Fitting a minibinder to a cold shock domain

An exposed phenylalanine sits on a strand of this target, a cold shock domain-containing protein from Actinomycetes. Other aromatic rings lie nearby, with arginines and aspartates around them. Here a 92-residue minibinder is altered step by step against that surface, and each design is compared with the incumbent, the best one so far. All structures and effects on binding come from computer prediction, not from the lab.

Target sequence: MPARGGEGVVARYDADRGFGFITPDAGGDDLFLHVSVIVGSESLEKGDRVRYKVRQSDRGPQADRVERL

Starting binder: MKFRVLSIERGEINGKPSYETEFIDENGQKYALVSKGKNIMALVQDKDGEWVPYLDKDYEKQKKNYISPVLPSYIKELVKLHKELVKKLKKQ

Modelled complex:
């Protein structure tokens, strides 16, 4: 059931291009995130803890509705 | 559609390699792909020069008010090119 959502840590955040990666606490593949899926106006940086949903795609799992904890 | 490679770069995420490519098409539209393992994020440059997700049909159903340009879907072709370029870079 971990594929639907969870908590994790931002492993990379590229502010210039507006994307990053989340490492899930539960394990598995890192999740891509784009700044457009971050809830509210929060910015992220490497090391932040986040809550997220998972969206599956042909390119692998991606984060959605990312919220900084 | 023909795509020209603007750059290929190797990076790192949590000590593991990541790969980034940038392409330009015949109309001047720029695209960027970033991969780590099997995961690939695709980005397209909008009219203001900002990079936004290159959305596919699965994402569009959840983001009706997306900020991405409306473009023909070249994402499968760009992913294929990205993977081929990464293979060449790894052989070096």

The phenylalanine is the target's F21, and its aromatic neighbors are F19, F32 and H34. Changes always refer to the binder, whose strands supply most of the starting contacts.

The first design is S18V, in the binder's second strand, where serine hydrogen-bonds to the target's R12. It is predicted to improve affinity and becomes the incumbent. Valine gives up that bond and rests against the target's F21. Covering the ring seems to be worth more than the polar contact, even though the binder's N14 also loses its hydrogen bond to the target's T23.

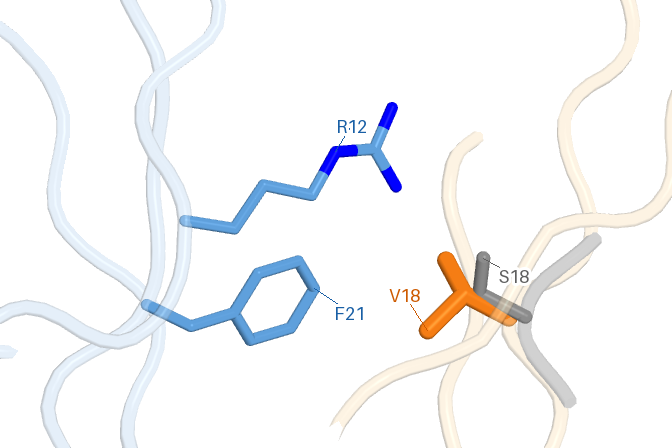
S18V beside the target's R12 and F21, with the old side chain gray, the new one orange and target residues blue. In every panel, a dashed line is a polar contact in that particular model; the text goes by what most predictions agree on, which may be fewer bonds.

Next is A32L/V52L. The alanine, in the third strand, only grazes the target's R17, and the valine, in the fifth, grazes its H34. The pair likely makes a tighter binder, and both changes are carried forward. The binder's L32 now lies against the target's R17 and F19, while L52 remains marginal. That points to added nonpolar contact at position 32, though neither change is tested alone.

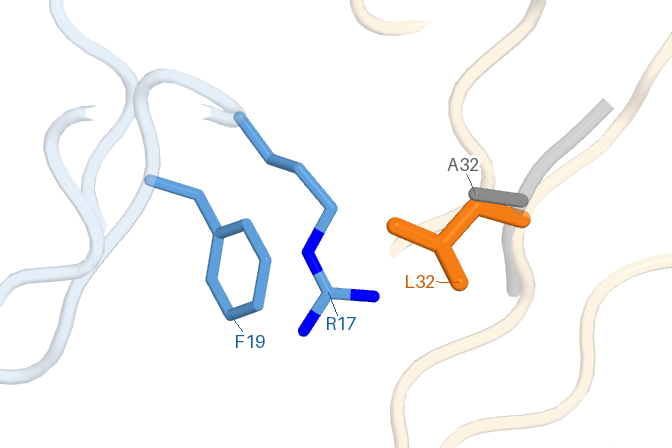
A32L with the target's R17 and F19.

E20A/N39H replaces a glutamate that forms salt bridges with the target's R12 and R17, and an asparagine that leans on its F32. The computed effect on binding is unfavorable. Alanine makes no lasting contact, while histidine hydrogen-bonds to the target's D29 and touches G60 and P61. The binder's E9 picks up a salt bridge to R17, but the new contacts apparently fail to repay what is lost.

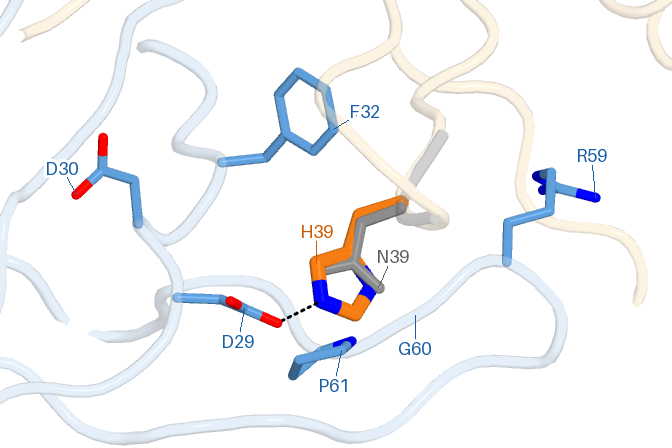
N39H among the target's D29, D30, F32, R59, G60 and P61.

In L43A/W51Y, the outgoing leucine touches the target's F19, and the tryptophan lies against its R17 while bonding to its H34 through the backbone. If we introduce both changes, we can expect much looser binding. The model cannot place this binder reliably, so there are no new contacts to read. Shrinking both side chains may remove too much of the surface that meets F19 and R17.

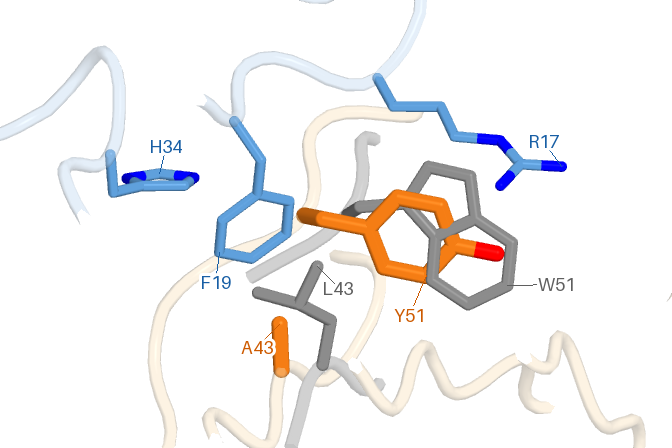
W51Y and L43A near the target's R17, F19 and H34.

L55D changes a loop leucine that has no consistent contact with the target. The variant is predicted to be about as able to bind as the incumbent, and is not kept. Aspartate forms a salt bridge with the target's R55 but also sits near its D58, so attraction and repulsion may cancel.

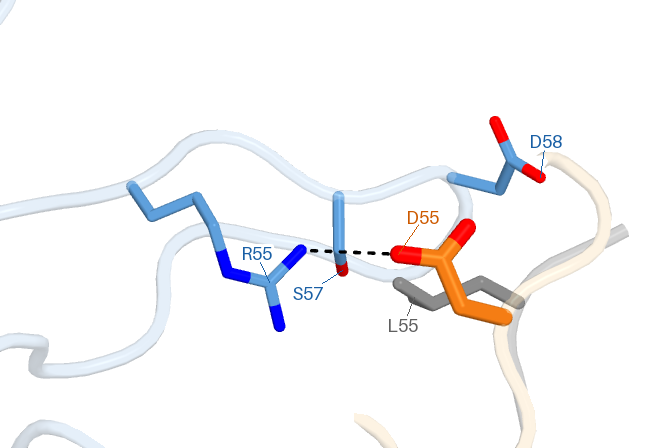
L55D with the target's R55, S57 and D58.

L52I/P53G alters neighbors in the fifth strand, where the leucine brushes the target's H34 and the proline presses against it. With both in place, the target is engaged about as well as before in the model, and the incumbent stays. Isoleucine remains peripheral, while glycine makes a backbone hydrogen bond to H34. Unlike proline, glycine has an amide hydrogen to offer, which may offset its lack of a side chain.

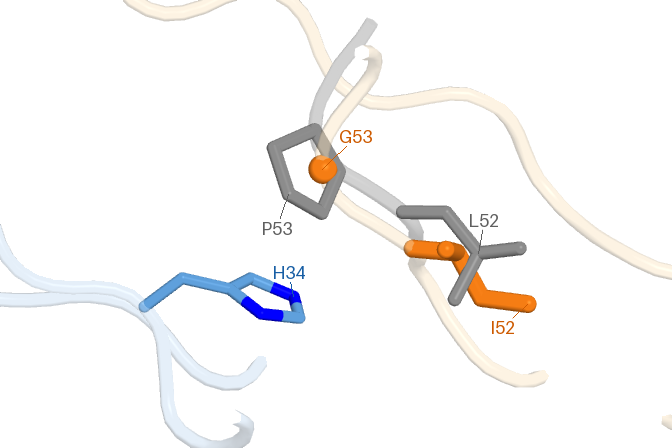
P53G and L52I beside the target's H34.

V18A/I75N takes the valine off the target's F21 and replaces an isoleucine in the second helix that just reaches its R59. Predicted affinity weakens sharply. Alanine has no stable contact, and although asparagine hydrogen-bonds to R59, the binder's I40 loses its backbone bond to that residue. Uncovering F21 and disturbing the backbone pairing could both contribute.

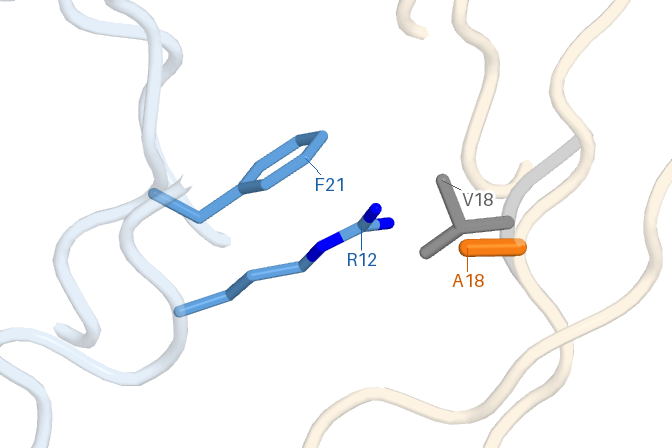
V18A with the target's R12 and F21.

L32W puts a bulky ring in place of the leucine that spans the target's R17 and F19. This likely makes a looser binder than the incumbent. Tryptophan keeps the contact with R17 but not F19, and the binder's E20 loses its salt bridge to R17. The ring seems too large to share this spot with its neighbors.

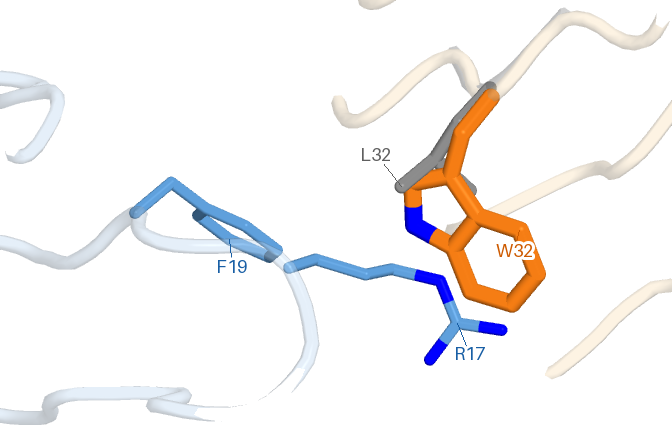
L32W with the target's R17 and F19.

L43F/L52A enlarges the leucine on the target's F19 and trims the one at the edge of its H34. The modelled effect on binding is strongly unfavorable. Phenylalanine touches both F19 and H34, alanine drops out of contact, and the binder's N39 gains a hydrogen bond to the backbone of the target's P61. These contacts do not explain so large a loss.

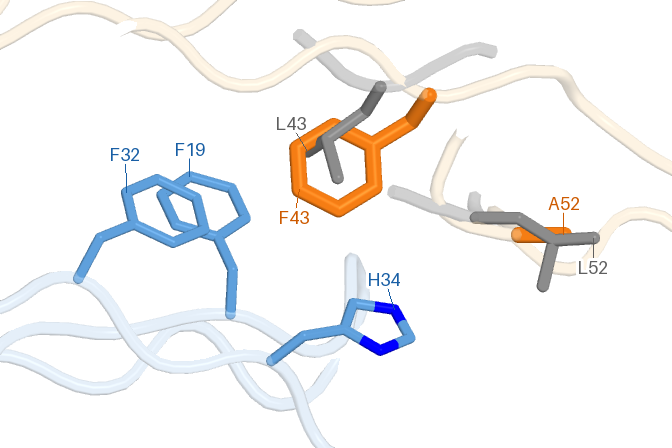
L43F and L52A near the target's F19, F32 and H34.

W51H/L52S replaces the tryptophan lying on the target's R17 and the leucine skimming its H34. With these changes, we should expect far looser binding. Histidine keeps the backbone bond to H34 but no longer covers R17, and serine stays marginal. A broad indole suits the flat end of an arginine, so its loss is a plausible cause. However, both leucine and serine differ in how well they support a strand, and position 52 may share the blame.

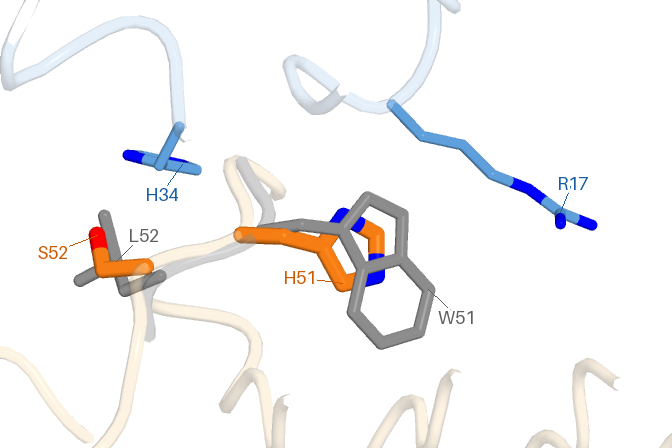
W51H and L52S with the target's R17 and H34.

V18F/P53A changes the valine on the target's F21 and the proline on its H34. This variant is predicted to be far better able to bind, and it becomes the incumbent. Phenylalanine meets both R12 and F21 of the target, while alanine keeps touching H34 and adds a backbone hydrogen bond to it. The binder's E20 loses its salt bridge to R12, at a cost that seems affordable. The wider ring and the freed backbone may both help, and their shares cannot be separated.

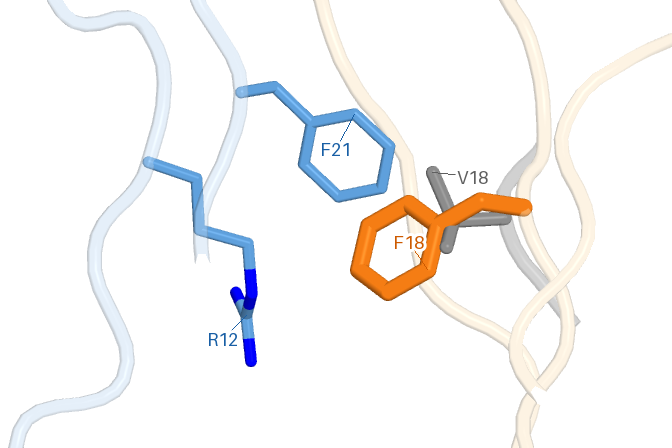
V18F with the target's R12 and F21.

E9K/A53D reverses the charge of a first-strand glutamate with no firm target contact, and replaces the alanine at the target's H34. With both in place, modelled binding is about level with the incumbent's, so neither is adopted. Lysine sits near the like-charged R17 of the target, aspartate preserves alanine's contacts, and the binder's Y54 gains a backbone bond to the target's R59. Position 53 seems fairly tolerant, perhaps because its hydrogen bond comes from the backbone.

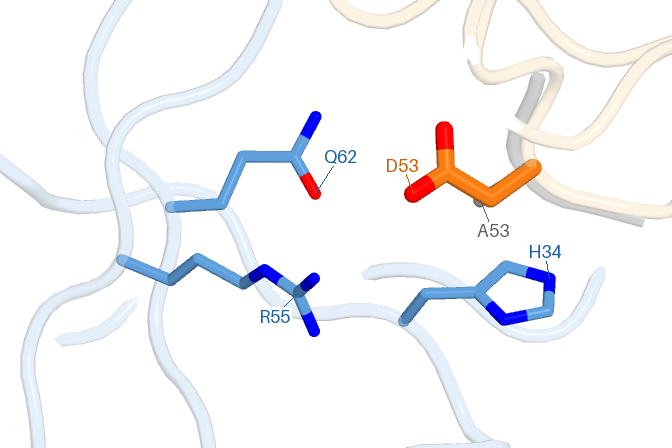
A53D near the target's H34, R55 and Q62.

I40R changes a fourth-strand isoleucine that lies against the target's R59 and pairs with it backbone to backbone. The prediction is weaker affinity. Arginine retains both interactions, but the binder's M41, D56 and I75 lose their close contacts with the target's Q62, D58 and R59, respectively. A long, positive side chain beside R59 may unsettle the fit along that loop.

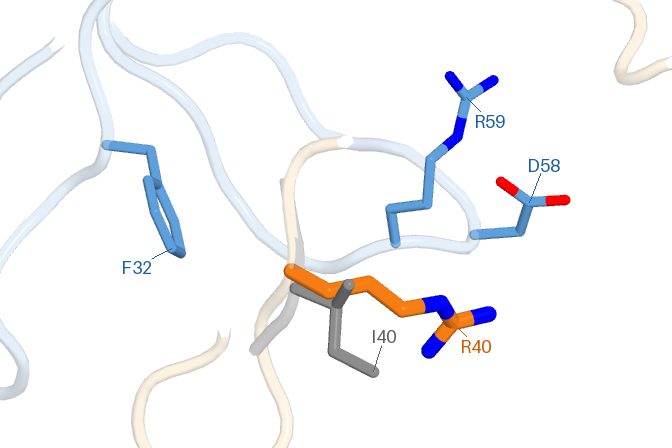
I40R with the target's F32, D58 and R59.

F18M/D56G replaces the ring on the target's R12 and F21, along with a first-helix aspartate that sits against its D58 and forms a salt bridge with R59. The pair likely makes a much looser binder. Methionine still reaches R12 and F21, but glycine hardly meets R59. Elsewhere, the binder's E20 regains its bridge to R12 and V34 touches F21, while I13 slips off R12 and M41 leaves the target's L33 and H34. The lost R59 bridge, a floppier helix or the missing ring could each be responsible.

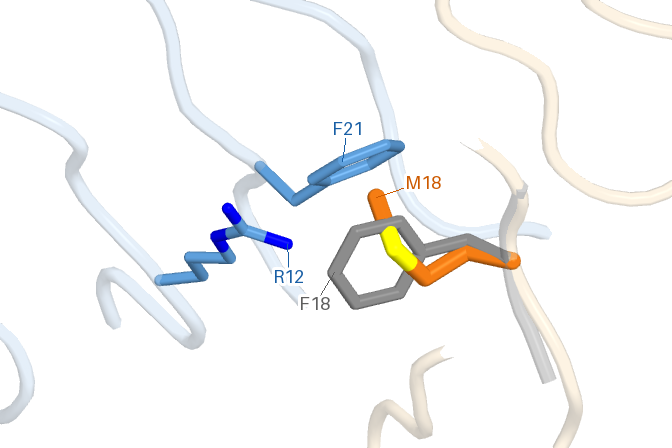
F18M with the target's R12 and F21.

L32I/S35Q alters the third strand, at the leucine on the target's R17 and F19 and a serine in slight contact with the target's F32. The computed effect on binding is very unfavorable. No dependable bound structure emerges, so the cause is uncertain. Isoleucine branches closer to the backbone and may fit less well than leucine, or glutamine may crowd the interface.

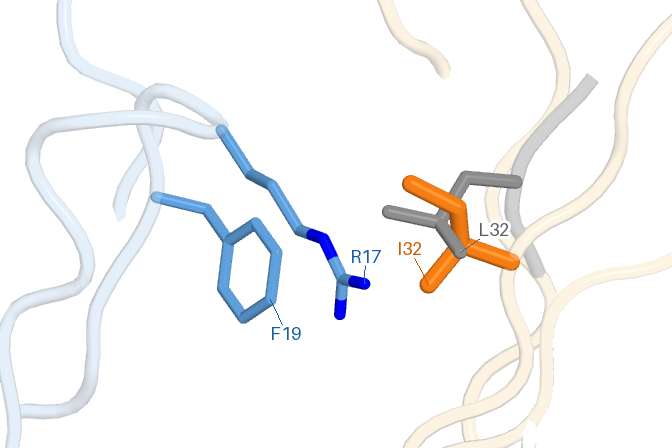
L32I with the target's R17 and F19.

N14K/E20N swaps a loop asparagine that lightly contacts the target's T23 and D30, and the glutamate that bridges to its R17 while lying near the like-charged D14. The model points to much looser binding and again cannot settle on a position for the binder. Both designs that neutralize E20 do worse, suggesting that its charge is useful, though each carries a second change.

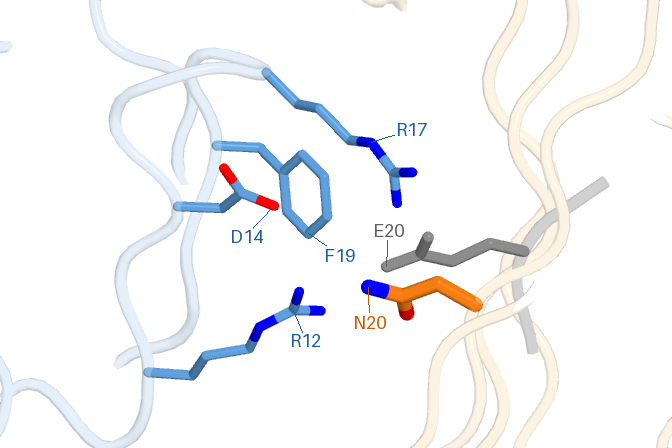
E20N near the target's R12, D14, R17 and F19.

The best design overall is the one formed by V18F/P53A, which differs from the start by S18F/A32L/V52L/P53A. It is predicted to bind far better than the starting binder, and its interface is modelled with confidence.

Final binder: MKFRVLSIERGEINGKPFYETEFIDENGQKYLLVSKGKNIMALVQDKDGEWLAYLDKDYEKQKKNYISPVLPSYIKELVKLHKELVKKLKKQ

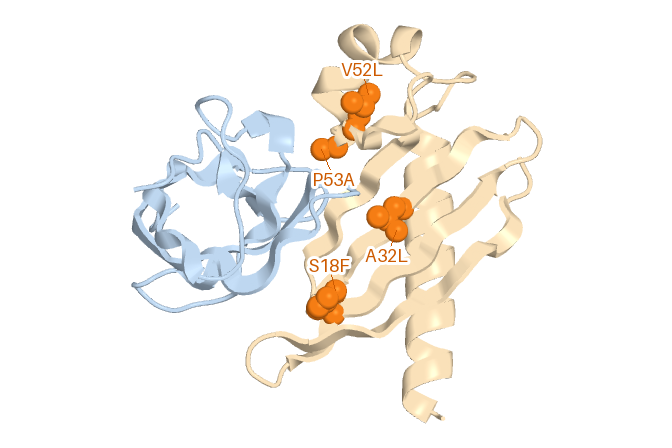
The final complex, with the target pale blue, the binder pale orange and side chains that differ from the start as orange spheres.

On this target, the predictions favor well-fitted nonpolar cover for the exposed rings and the arginines beside them. The target's F21 and R12 are best served by a phenylalanine at binder position 18, alongside I13. Its R17 and F19 suit a leucine at 32, with the tryptophan at 51 also on R17. The binder's V34 and M41, never varied, cover more of the aromatic patch, including the target's F32.

Around that center, the favored design holds the target's H34 with backbone hydrogen bonds from positions 51 and 53, the latter needing something other than proline. It pairs I40 with the backbone of the target's R59. It also matches charges, setting E20 and E22 against the target's R17, D56 against R59, and K36 against D30.

The predictions argue against tryptophan at binder position 32 and arginine at 40, and an extra salt bridge from 55 brings no clear gain. On the less direct evidence of paired changes, they also discourage a tiny side chain at 18, smaller rings at 51, replacing the leucine at 43, trimming 52, and removing the acids at 20 and 56.